# Editing an antibody Fv against a bacterial DUF5615 domain-containing protein

Target sequence: MKVLLDECVPRKFAALLPGHSVTTVVQAGWKGIANGELLKTASENFDVFISVDRNISFQLNVYAVPVAIIVIHSLSTRLKDIQKFAPAVLKILEQPLTKNFYHVGD

Starting antibody: VH: EVKLVESGGDLVKPGGSLKLSCAASGFTFDNYWMSWVRQTPDKRLEWVATIIFVGSPTYYPDSVKGRFTISRDNAKNTLYLQMSSLKSEDTAMYYCARGSSQYFYAMDYWGQGTTVTVSS VL: DIELTQSPSSLTVTAGEKVTMSCKSSQSLDYDDDDDLVLTWYQQKPGQPPKLLIYWASTRDSGVPDRFTGSGSGRDFTLTISSVQAEDLAVYYCQNDDVKSSTFGAGTKLELK

Here is the predicted structure of the unmutated complex.
């Protein structure tokens, strides 16, 4: 799948998602764009967005989201603290996805 | 086997135009960012253009912005570089390169190149 | 913007020797995290296109022998070949990434006696 990592997700998390094409928001030149606008812009190129922003569901209409969204719930967003969730993220990516929220973590 | 084959390099006069092609095979083309990188006669490497999966957005250095256009045809597995207003400093070997799936700025496969010479 | 200075411009060594080459950046190559360095190394053998060796300063691409080691941080990066083989004769380029531009060093040419 074509995966977009939110700005706060460490880019080396991409190395934990083999078999997928991973791009970060910063690499695409989309730093600082609000989540709603970002996802509309990204929907032409990406199948799934991965975020650590717990508030993203309050900002978006669940039935109108343009891509599948995976939210990683962790106290810290550093690679050493979120890398343990990569197997669960991969399991979600290996199934048919709907344009909805998927949750991973604590 | 991943293959990238460039074509369309030629001798052109300053101010001229040229379109390069890159035929891709051995991978799912539309899953990859694609780039053009050139190598000048002094062996320096210069990034020229990058394009995302579906053809937009595109990215250019200031040295070619407005003169060069990168495009792709995913149905034909082909990358293009349209060059116009060519200058002598555009003389180079032009490589087609595939961005890595984990980090597209790291170009993990390169073609053999096609030579563009801009001379009076 | 960012300039990369590679040194030395060329090296002549005997097979089996350890080789170290330098890539120095005019600015720090941090990517919002001190552990996430945006430096790539390529190998270009005579008559061939460049080949990816190392990305993120220290991560080897698939199939790259473990005699190749990238290291460094901030502005100072090195590529080390622990025991040079005949097939390592090439020019080695470093590259930084930037959303608006990508800059290559001028290269370090490795030759055997």
């Amino acid at each position: 799948m074509k995966v977009l990592l939110d700005e706060c997700v460490p880019r080396k998390f991409a190395a934990l998602l083999p078999g997928h094409s991973v791009t970060t928001v910063v690499q695409a030149g989309w730093k600082g764009i609000a989540n709603g606008e970002l996802l509309k812009t990204a929907s032409e190129n990406f199948d799934v967005f991965i975020s650590v922003d717990r508030n993203i569901s309050f900002q978006l209409n669940v039935y109108a989201v343009p891509v599948a969204i995976i939210v990683i719930h962790s106290l810290s967003t550093r690679l050493k603290d979120i890398q343990k969730f990569a197997p669960a993220v991969l399991k979600i990516l290996e199934q048919p996805l709907t344009k909805n929220f998927y949750h991973v973590g604590d | 086997e991943v293959k990238l084959v460039e074509s369309g390099g030629d001798l052109v006069k300053p101010g001229g135009s040229l379109k390069l092609s890159c035929a891709a095979s051995g991978f799912t083309f539309d899953n990859y960012w694609m780039s053009w990188v050139r190598q000048t006669p002094d062996k320096r490497l210069e990034w020229v253009a990058t394009i995302i999966f579906v053809g937009s957005p595109t990215y250019y250095p200031d040295s070619v912005k407005g003169r060069f256009t990168i495009s792709r045809d995913n149905a034909k597995n082909t990358l293009y570089l349209q060059m116009s207003s060519l200058k002598s400093e555009d003389t180079a070997m032009y490589y087609c390169a595939r961005g890595s799936s984990q980090y597209f700025y790291a170009m993990d496969y390169w073609g053999q190149g096609t030579t563009v010479t801009v001379s009076s | 913007d960012i300039e990369l200075t590679q040194s030395p411009s060329s090296l002549t060594v005997t097979a089996g020797e350890k080789v170290t080459m330098s890539c120095k950046s005019s600015q720090s190559l941090d990517y919002d995290d001190d552990d996430d360095l945006v430096l790539t190394w390529y190998q270009q053998k005579p008559g061939q296109p460049p080949k990816l060796l190392i990305y993120w300063a220290s991560t080897r691409d698939s199939g790259v022998p473990d005699r190749f080691t990238g290291s460094g941080s901030g502005r100072d990066f090195t590529l080390t070949i622990s025991s040079v083989q005949a097939e390592d004769l090439a020019v080695y380029y470093c590259q930084n990434d930037d959303v608006k531009s990508s800059t290559f060093g001028a290269g370090t040419k490795l030759e055997l006696k």

In the starting model, heavy CDR2 lay against target K2, S21, N45 and F46. Heavy CDR3 ran beside the target's S21–T24 strand and reached Q27, while the light chain met the helix bearing R11, K12 and A15. All structures and binding effects here were computed, and only experiments could confirm them.

Antibody residues are marked heavy or light and numbered sequentially along each chain. Each candidate was made from the working design, the best so far, and compared with it.

## The CDR3 loops

The first candidate carried light V99T, at a valine that only grazed target V26, Q27, A28 and G29. The predicted effect was neutral, and the edit was not kept. Threonine, similar in shape, packed against Q27 and G29. Heavy Q102 gained a hydrogen bond to the target L17 backbone while heavy Y103 lost its Q27 contact, so the changes may have cancelled.

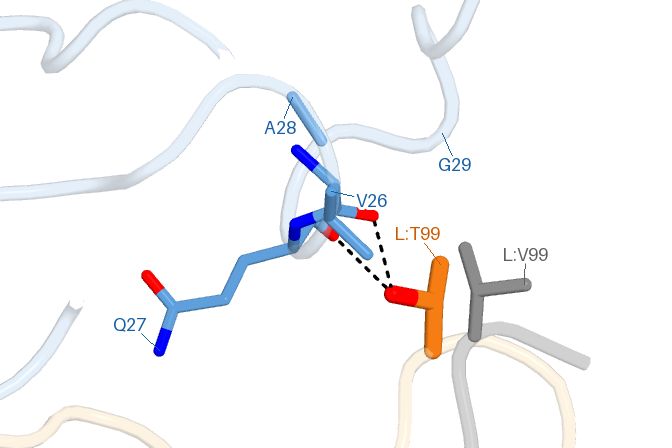
Light V99T near target V26–G29, with the old side chain gray, the new one orange and target residues blue. These views use one predicted model apiece and draw its polar contacts as dashes; the text follows the consensus of the predictions, so the two can differ.

Light K100I replaced a neighbouring lysine that had no stable contact with the target. Its predicted effect was strongly negative, and the complex could no longer be modelled reliably. Lost contacts did not explain this; a branched, hydrophobic residue may have disturbed the loop.

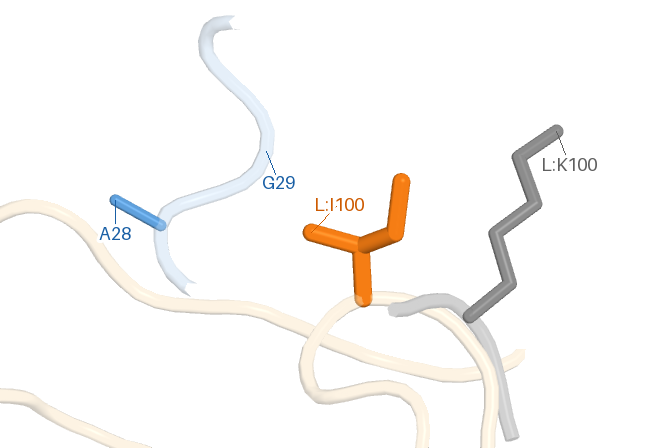
Light K100I beside target A28 and G29.

Heavy S101G/Y103L changed a serine whose backbone hydrogen-bonded to that of target V22, and a tyrosine resting on Q27. The pair had a large negative predicted effect and left the binding pose uncertain. Glycine could have loosened the loop, and leucine lacks the tyrosine's flat ring, but their shares could not be separated.

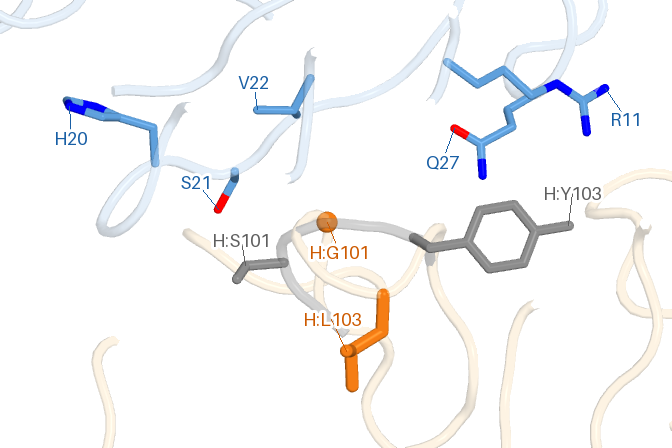
Heavy S101G/Y103L with target R11, H20, S21, V22 and Q27.

Next came heavy Y105T, where the tyrosine just brushed target Q27. The predicted effect was negative. Threonine brushed Q27 too, and although a few contacts appeared elsewhere, heavy F104 lost its packing on Q27 and heavy I52 on F46. The ring may have been supporting the surrounding loops.

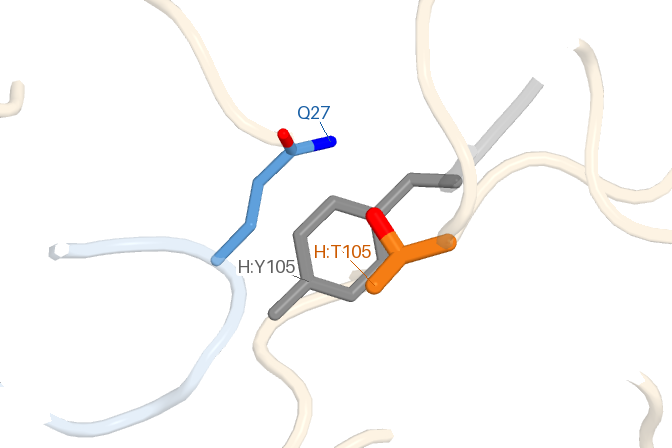
Heavy Y105T near target Q27.

Heavy Y103K with light V99L altered the ring on target Q27 and the valine skimming V26–G29. Together they were strongly negative in the prediction, with no dependable pose. Lysine may have been unwelcome near the target's positively charged R11, or leucine may have fitted poorly.

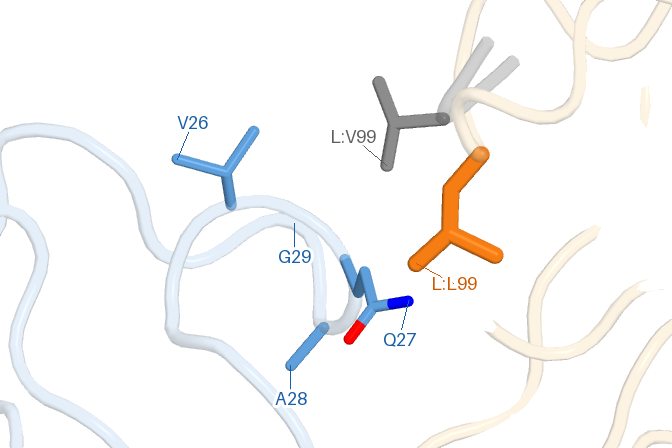
Light V99L beside target V26–G29.

Heavy S101V was tried alone, at the serine paired with the target V22 backbone. A large negative effect was predicted, and no convincing complex emerged. Valine can form the same backbone bond in principle, so the side chain evidently mattered: a small, polar serine probably suited the loop's shape and the space beside the strand.

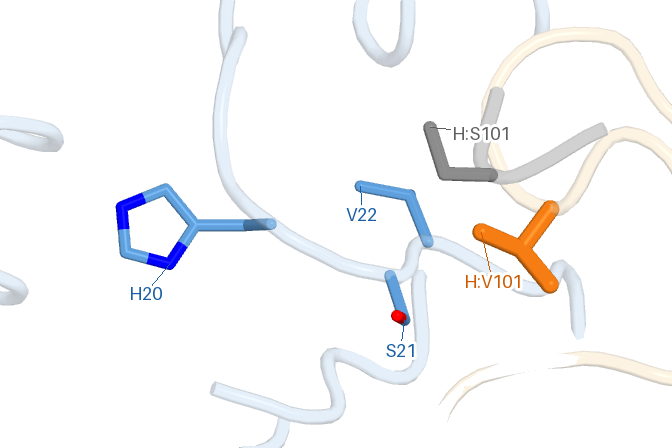
Heavy S101V against target H20, S21 and V22.

## Heavy CDR2 and the surrounding loops

Heavy F53H/F104L edited two phenylalanines, the first packed against target K2, S21, N45 and F46, the second against T23 and Q27. The predicted effect was strongly negative, and the antibody's placement became uncertain. The smaller, more polar histidine may have been a poor partner for F46 and the aliphatic stem of K2, though leucine could also have contributed.

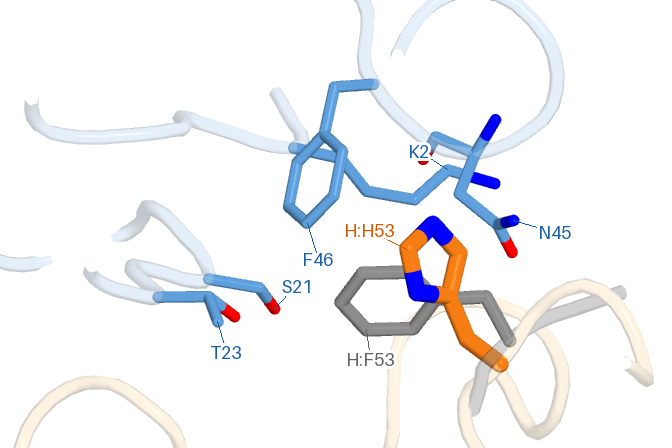
Heavy F53H, overlaid on the working design's pose, with target K2, S21, T23, N45 and F46.

Heavy Y105W was combined with light V99T, at two positions that lay only loosely against target Q27 and, for the valine, its neighbours. The predicted effect was positive, and this became the working design. Tryptophan made no lasting target contact, threonine remained peripheral, and heavy F53 lost its packing on S21, so contacts did not explain the gain. Since light V99T alone had been neutral, the tryptophan or the combination was probably responsible, perhaps by bracing heavy CDR3.

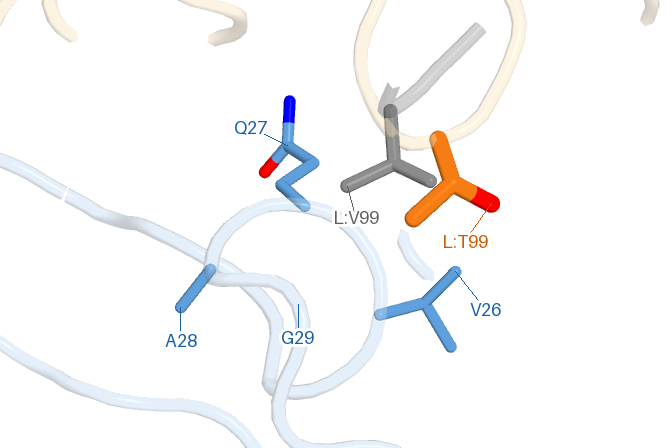
Light V99T near target V26–G29.

Heavy F53L/Y59F changed the ring on target K2, N45 and F46, along with a tyrosine hydrogen-bonded to the A28 backbone. The prediction showed a large negative effect and no trustworthy pose. Both edits looked conservative, yet one removed an aromatic face and the other a hydroxyl, and either loss could have mattered.

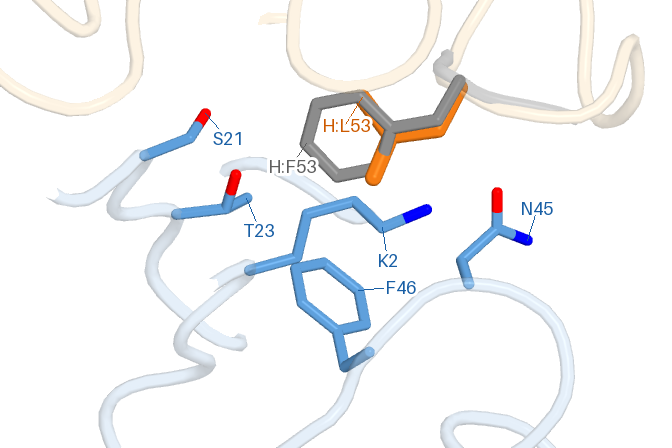
Heavy F53L, overlaid on the working design's pose, with target K2, S21, T23, N45 and F46.

Heavy I52P and light W56V reached both ends of the site: the isoleucine lay on target N45 and F46, the tryptophan on R11 and K12. Their predicted effect was strongly negative, with the binding mode unresolved. Proline may have distorted heavy CDR2, while valine offered little of the broad surface that tryptophan gives to long basic side chains.

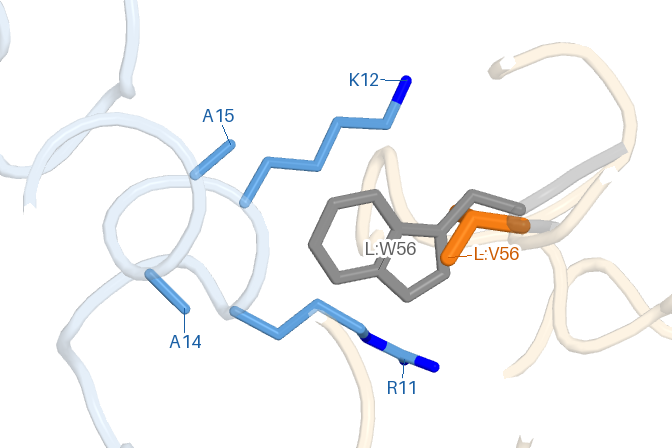
Light W56V, overlaid on the working design's pose, with target R11, K12, A14 and A15.

Heavy I52D with light T99Q revisited that isoleucine on target N45 and F46, plus the threonine at the fringe of V26, Q27 and G29. The result was a large negative predicted effect, without a credible pose. Placing a charge against F46 was plausibly costly, although the longer glutamine was not tested separately.

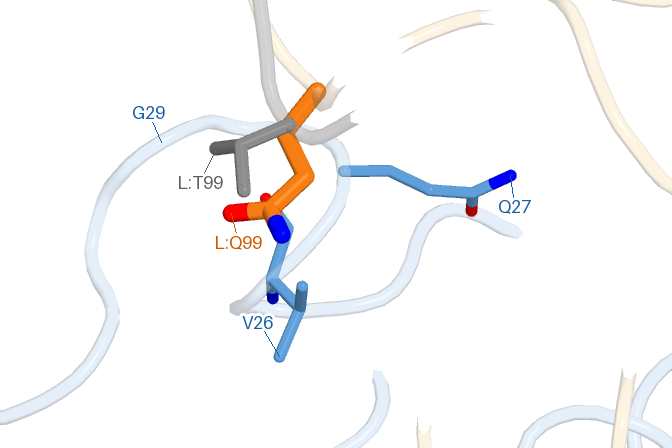
Light T99Q beside target V26, Q27 and G29.

In heavy N31D/F104L, the asparagine had a backbone hydrogen bond to target S21, and the phenylalanine covered T23 and Q27. The predicted effect was about neutral, so the working design stayed. Aspartate kept the bond, as a backbone interaction would allow, and leucine held Q27 but not T23. Heavy I52 gained packing on target W30 and light T99 on G29, while light Y31 lost R11. Leucine was thus tolerable, at least in this pairing, which cast suspicion on the histidine in heavy F53H/F104L.

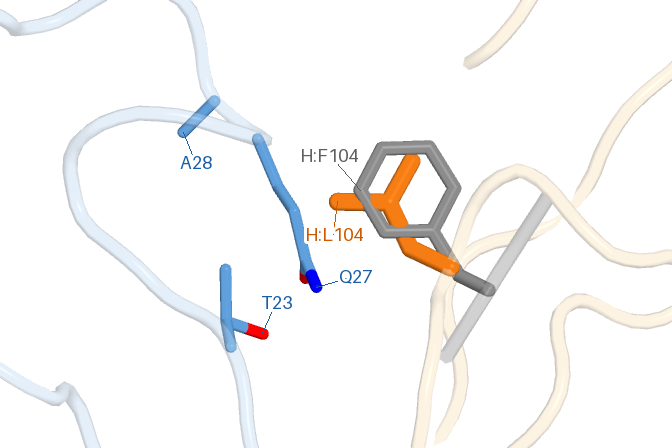
Heavy F104L with target T23, Q27 and A28.

Heavy Y59I/Y103L replaced two tyrosines, one bonded to the target A28 backbone and one lying on Q27. The predicted effect was again strongly negative, and the model settled on no clear arrangement. Isoleucine could not supply the hydroxyl's bond, and both rings were gone, so the cause could have lain at either position.

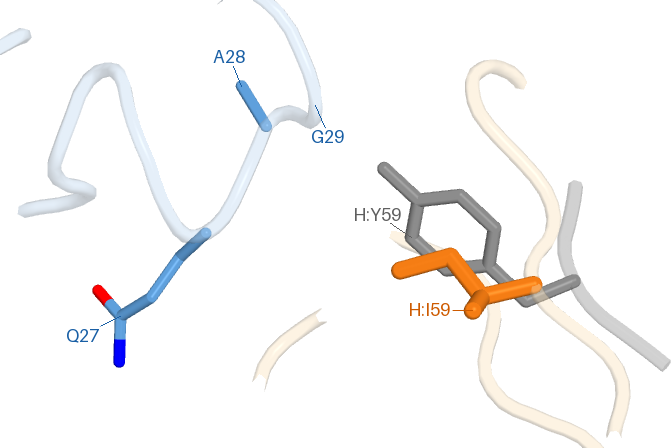
Heavy Y59I near target Q27, A28 and G29.

Heavy I52Y/F104L changed the residues on target N45 and F46 and on T23 and Q27, respectively. For this pair the predicted effect was strongly negative, and the pose was in doubt. Given the earlier tolerance of the leucine, tyrosine was the likelier cause, perhaps too bulky for a spot that suited compact, hydrophobic isoleucine.

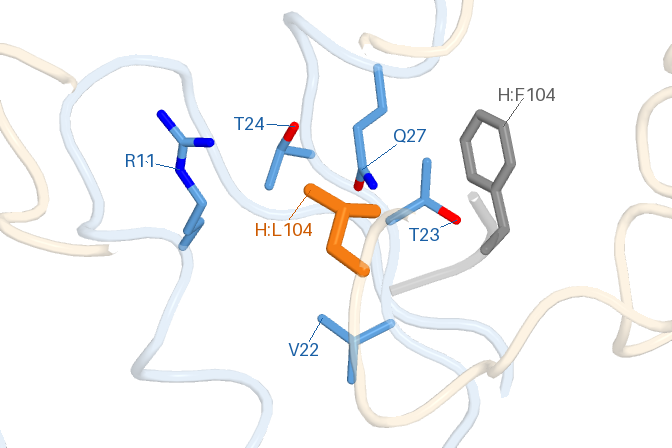
Heavy F104L, overlaid on the working design's pose, with target R11, V22, T23, T24 and Q27.

Heavy F53D/Y103S put small polar residues in place of the rings on target K2, N45 and F46 and on Q27. A large negative effect was predicted, with no reliable complex to inspect. Aspartate might in principle have paired with K2, but any such attraction apparently fell short of replacing the two rings.

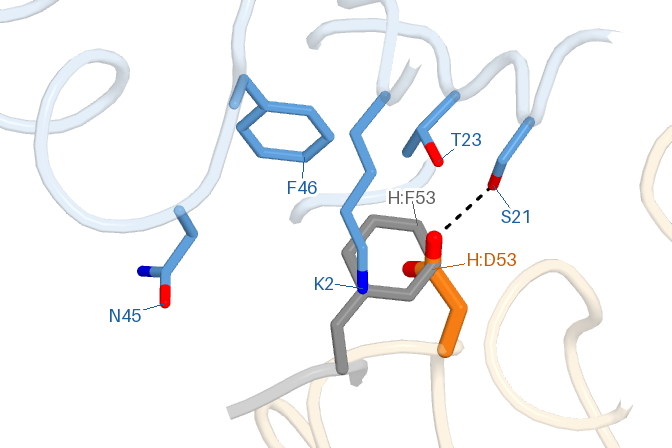
Heavy F53D with target K2, S21, T23, N45 and F46.

## Light CDR1 and the CDR3 loops

Light L37Y changed a CDR1 leucine that had no persistent target contact. The predicted effect was positive, and the edit joined the working design. Tyrosine did not engage the target either, and the only new packing was between light T99 and target G29. The contacts offered little explanation, though the ring may have steadied the long CDR1 loop.

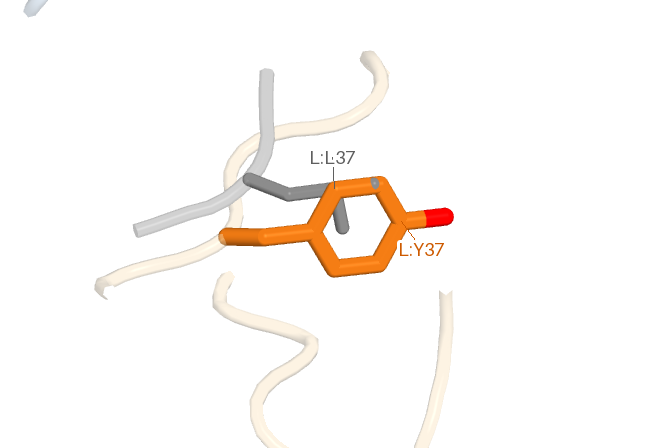
Light L37Y, with no target residue close enough to be drawn.

Heavy S101N/Y103G edited the serine, which now packed on target S21 as well as bonding to V22, and the tyrosine on Q27. In the prediction, the effect was strongly negative. Asparagine only grazed S21 and V22, without the backbone bond; glycine scarcely reached Q27; and heavy F104 lost T23. Heavy CDR3 seemed to have loosened from the strand, consistent with the other edits at these positions.

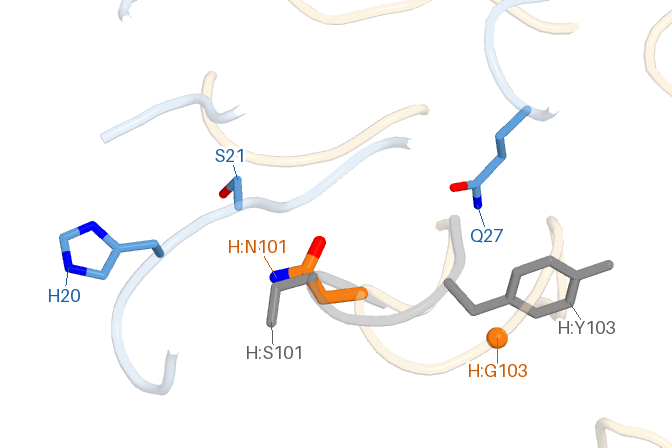
Heavy S101N/Y103G with target H20, S21 and Q27.

Light V38S/D98Y changed a valine in marginal contact with target R11 and an aspartate with no regular target partner. The pair had a positive predicted effect and was carried forward. Serine hydrogen-bonded to R11, whereas the new tyrosine had no steady target contact. Heavy Y103 gained packing on R11, light D32 bonded to the R11 backbone, and the light D33 backbone bonded to target R78, while light T99 lost packing on V26 and G29. A more polar setting for R11 probably helped, but neither edit was tested alone.

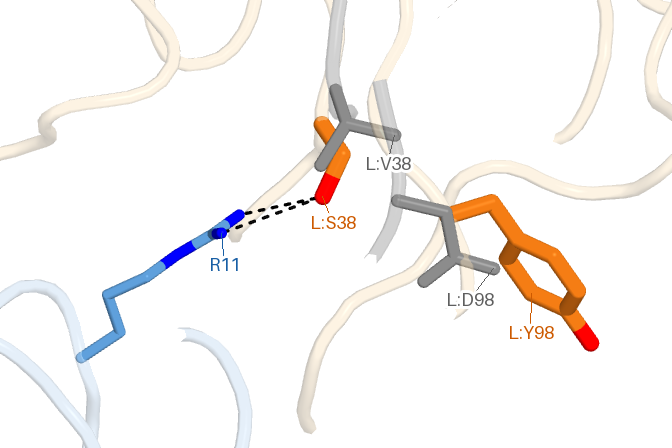
Light V38S/D98Y with target R11.

## The resulting interface

The best design carried heavy Y105W and light L37Y, V38S, D98Y and V99T. Its predicted effect relative to the start was strongly positive, and its interface was modelled with confidence.

Final antibody: VH: EVKLVESGGDLVKPGGSLKLSCAASGFTFDNYWMSWVRQTPDKRLEWVATIIFVGSPTYYPDSVKGRFTISRDNAKNTLYLQMSSLKSEDTAMYYCARGSSQYFWAMDYWGQGTTVTVSS VL: DIELTQSPSSLTVTAGEKVTMSCKSSQSLDYDDDDDYSLTWYQQKPGQPPKLLIYWASTRDSGVPDRFTGSGSGRDFTLTISSVQAEDLAVYYCQNDYTKSSTFGAGTKLELK

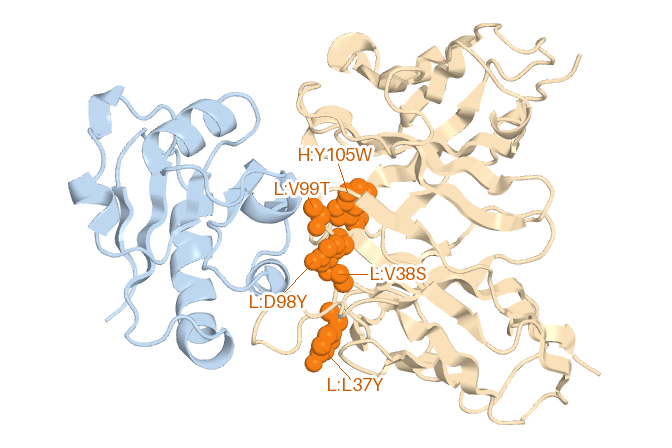
The final complex, with the target pale blue, the antibody pale orange and the side chains changed from the start as orange spheres.

The predictions favored keeping the heavy-chain core: compact, hydrophobic I52 and aromatic F53 against target N45 and F46, W33 on T23 and A28, and the Y59 hydroxyl toward the A28 and G29 backbone. In heavy CDR3, they favored serine at 101 against the V22 strand and tyrosine at 103, which ended up on R11. Much of this evidence came from paired edits, and heavy W33 was never varied.

The target's basic patch was modelled with acidic and polar light-chain partners: D36 formed a salt bridge with R11, D34 another with R78, and S38 a hydrogen bond to R11, while W56 packed on R11, K12 and A15. Large aromatics at heavy 105 and light 37 and 98 accompanied predicted gains without steady target contact.

The predictions argued against glycine or larger residues at heavy 101, threonine at heavy 105 and isoleucine at light 100. They also disfavored every candidate that replaced heavy I52, F53, Y59 or Y103, or light W56, even when a substitution looked conservative.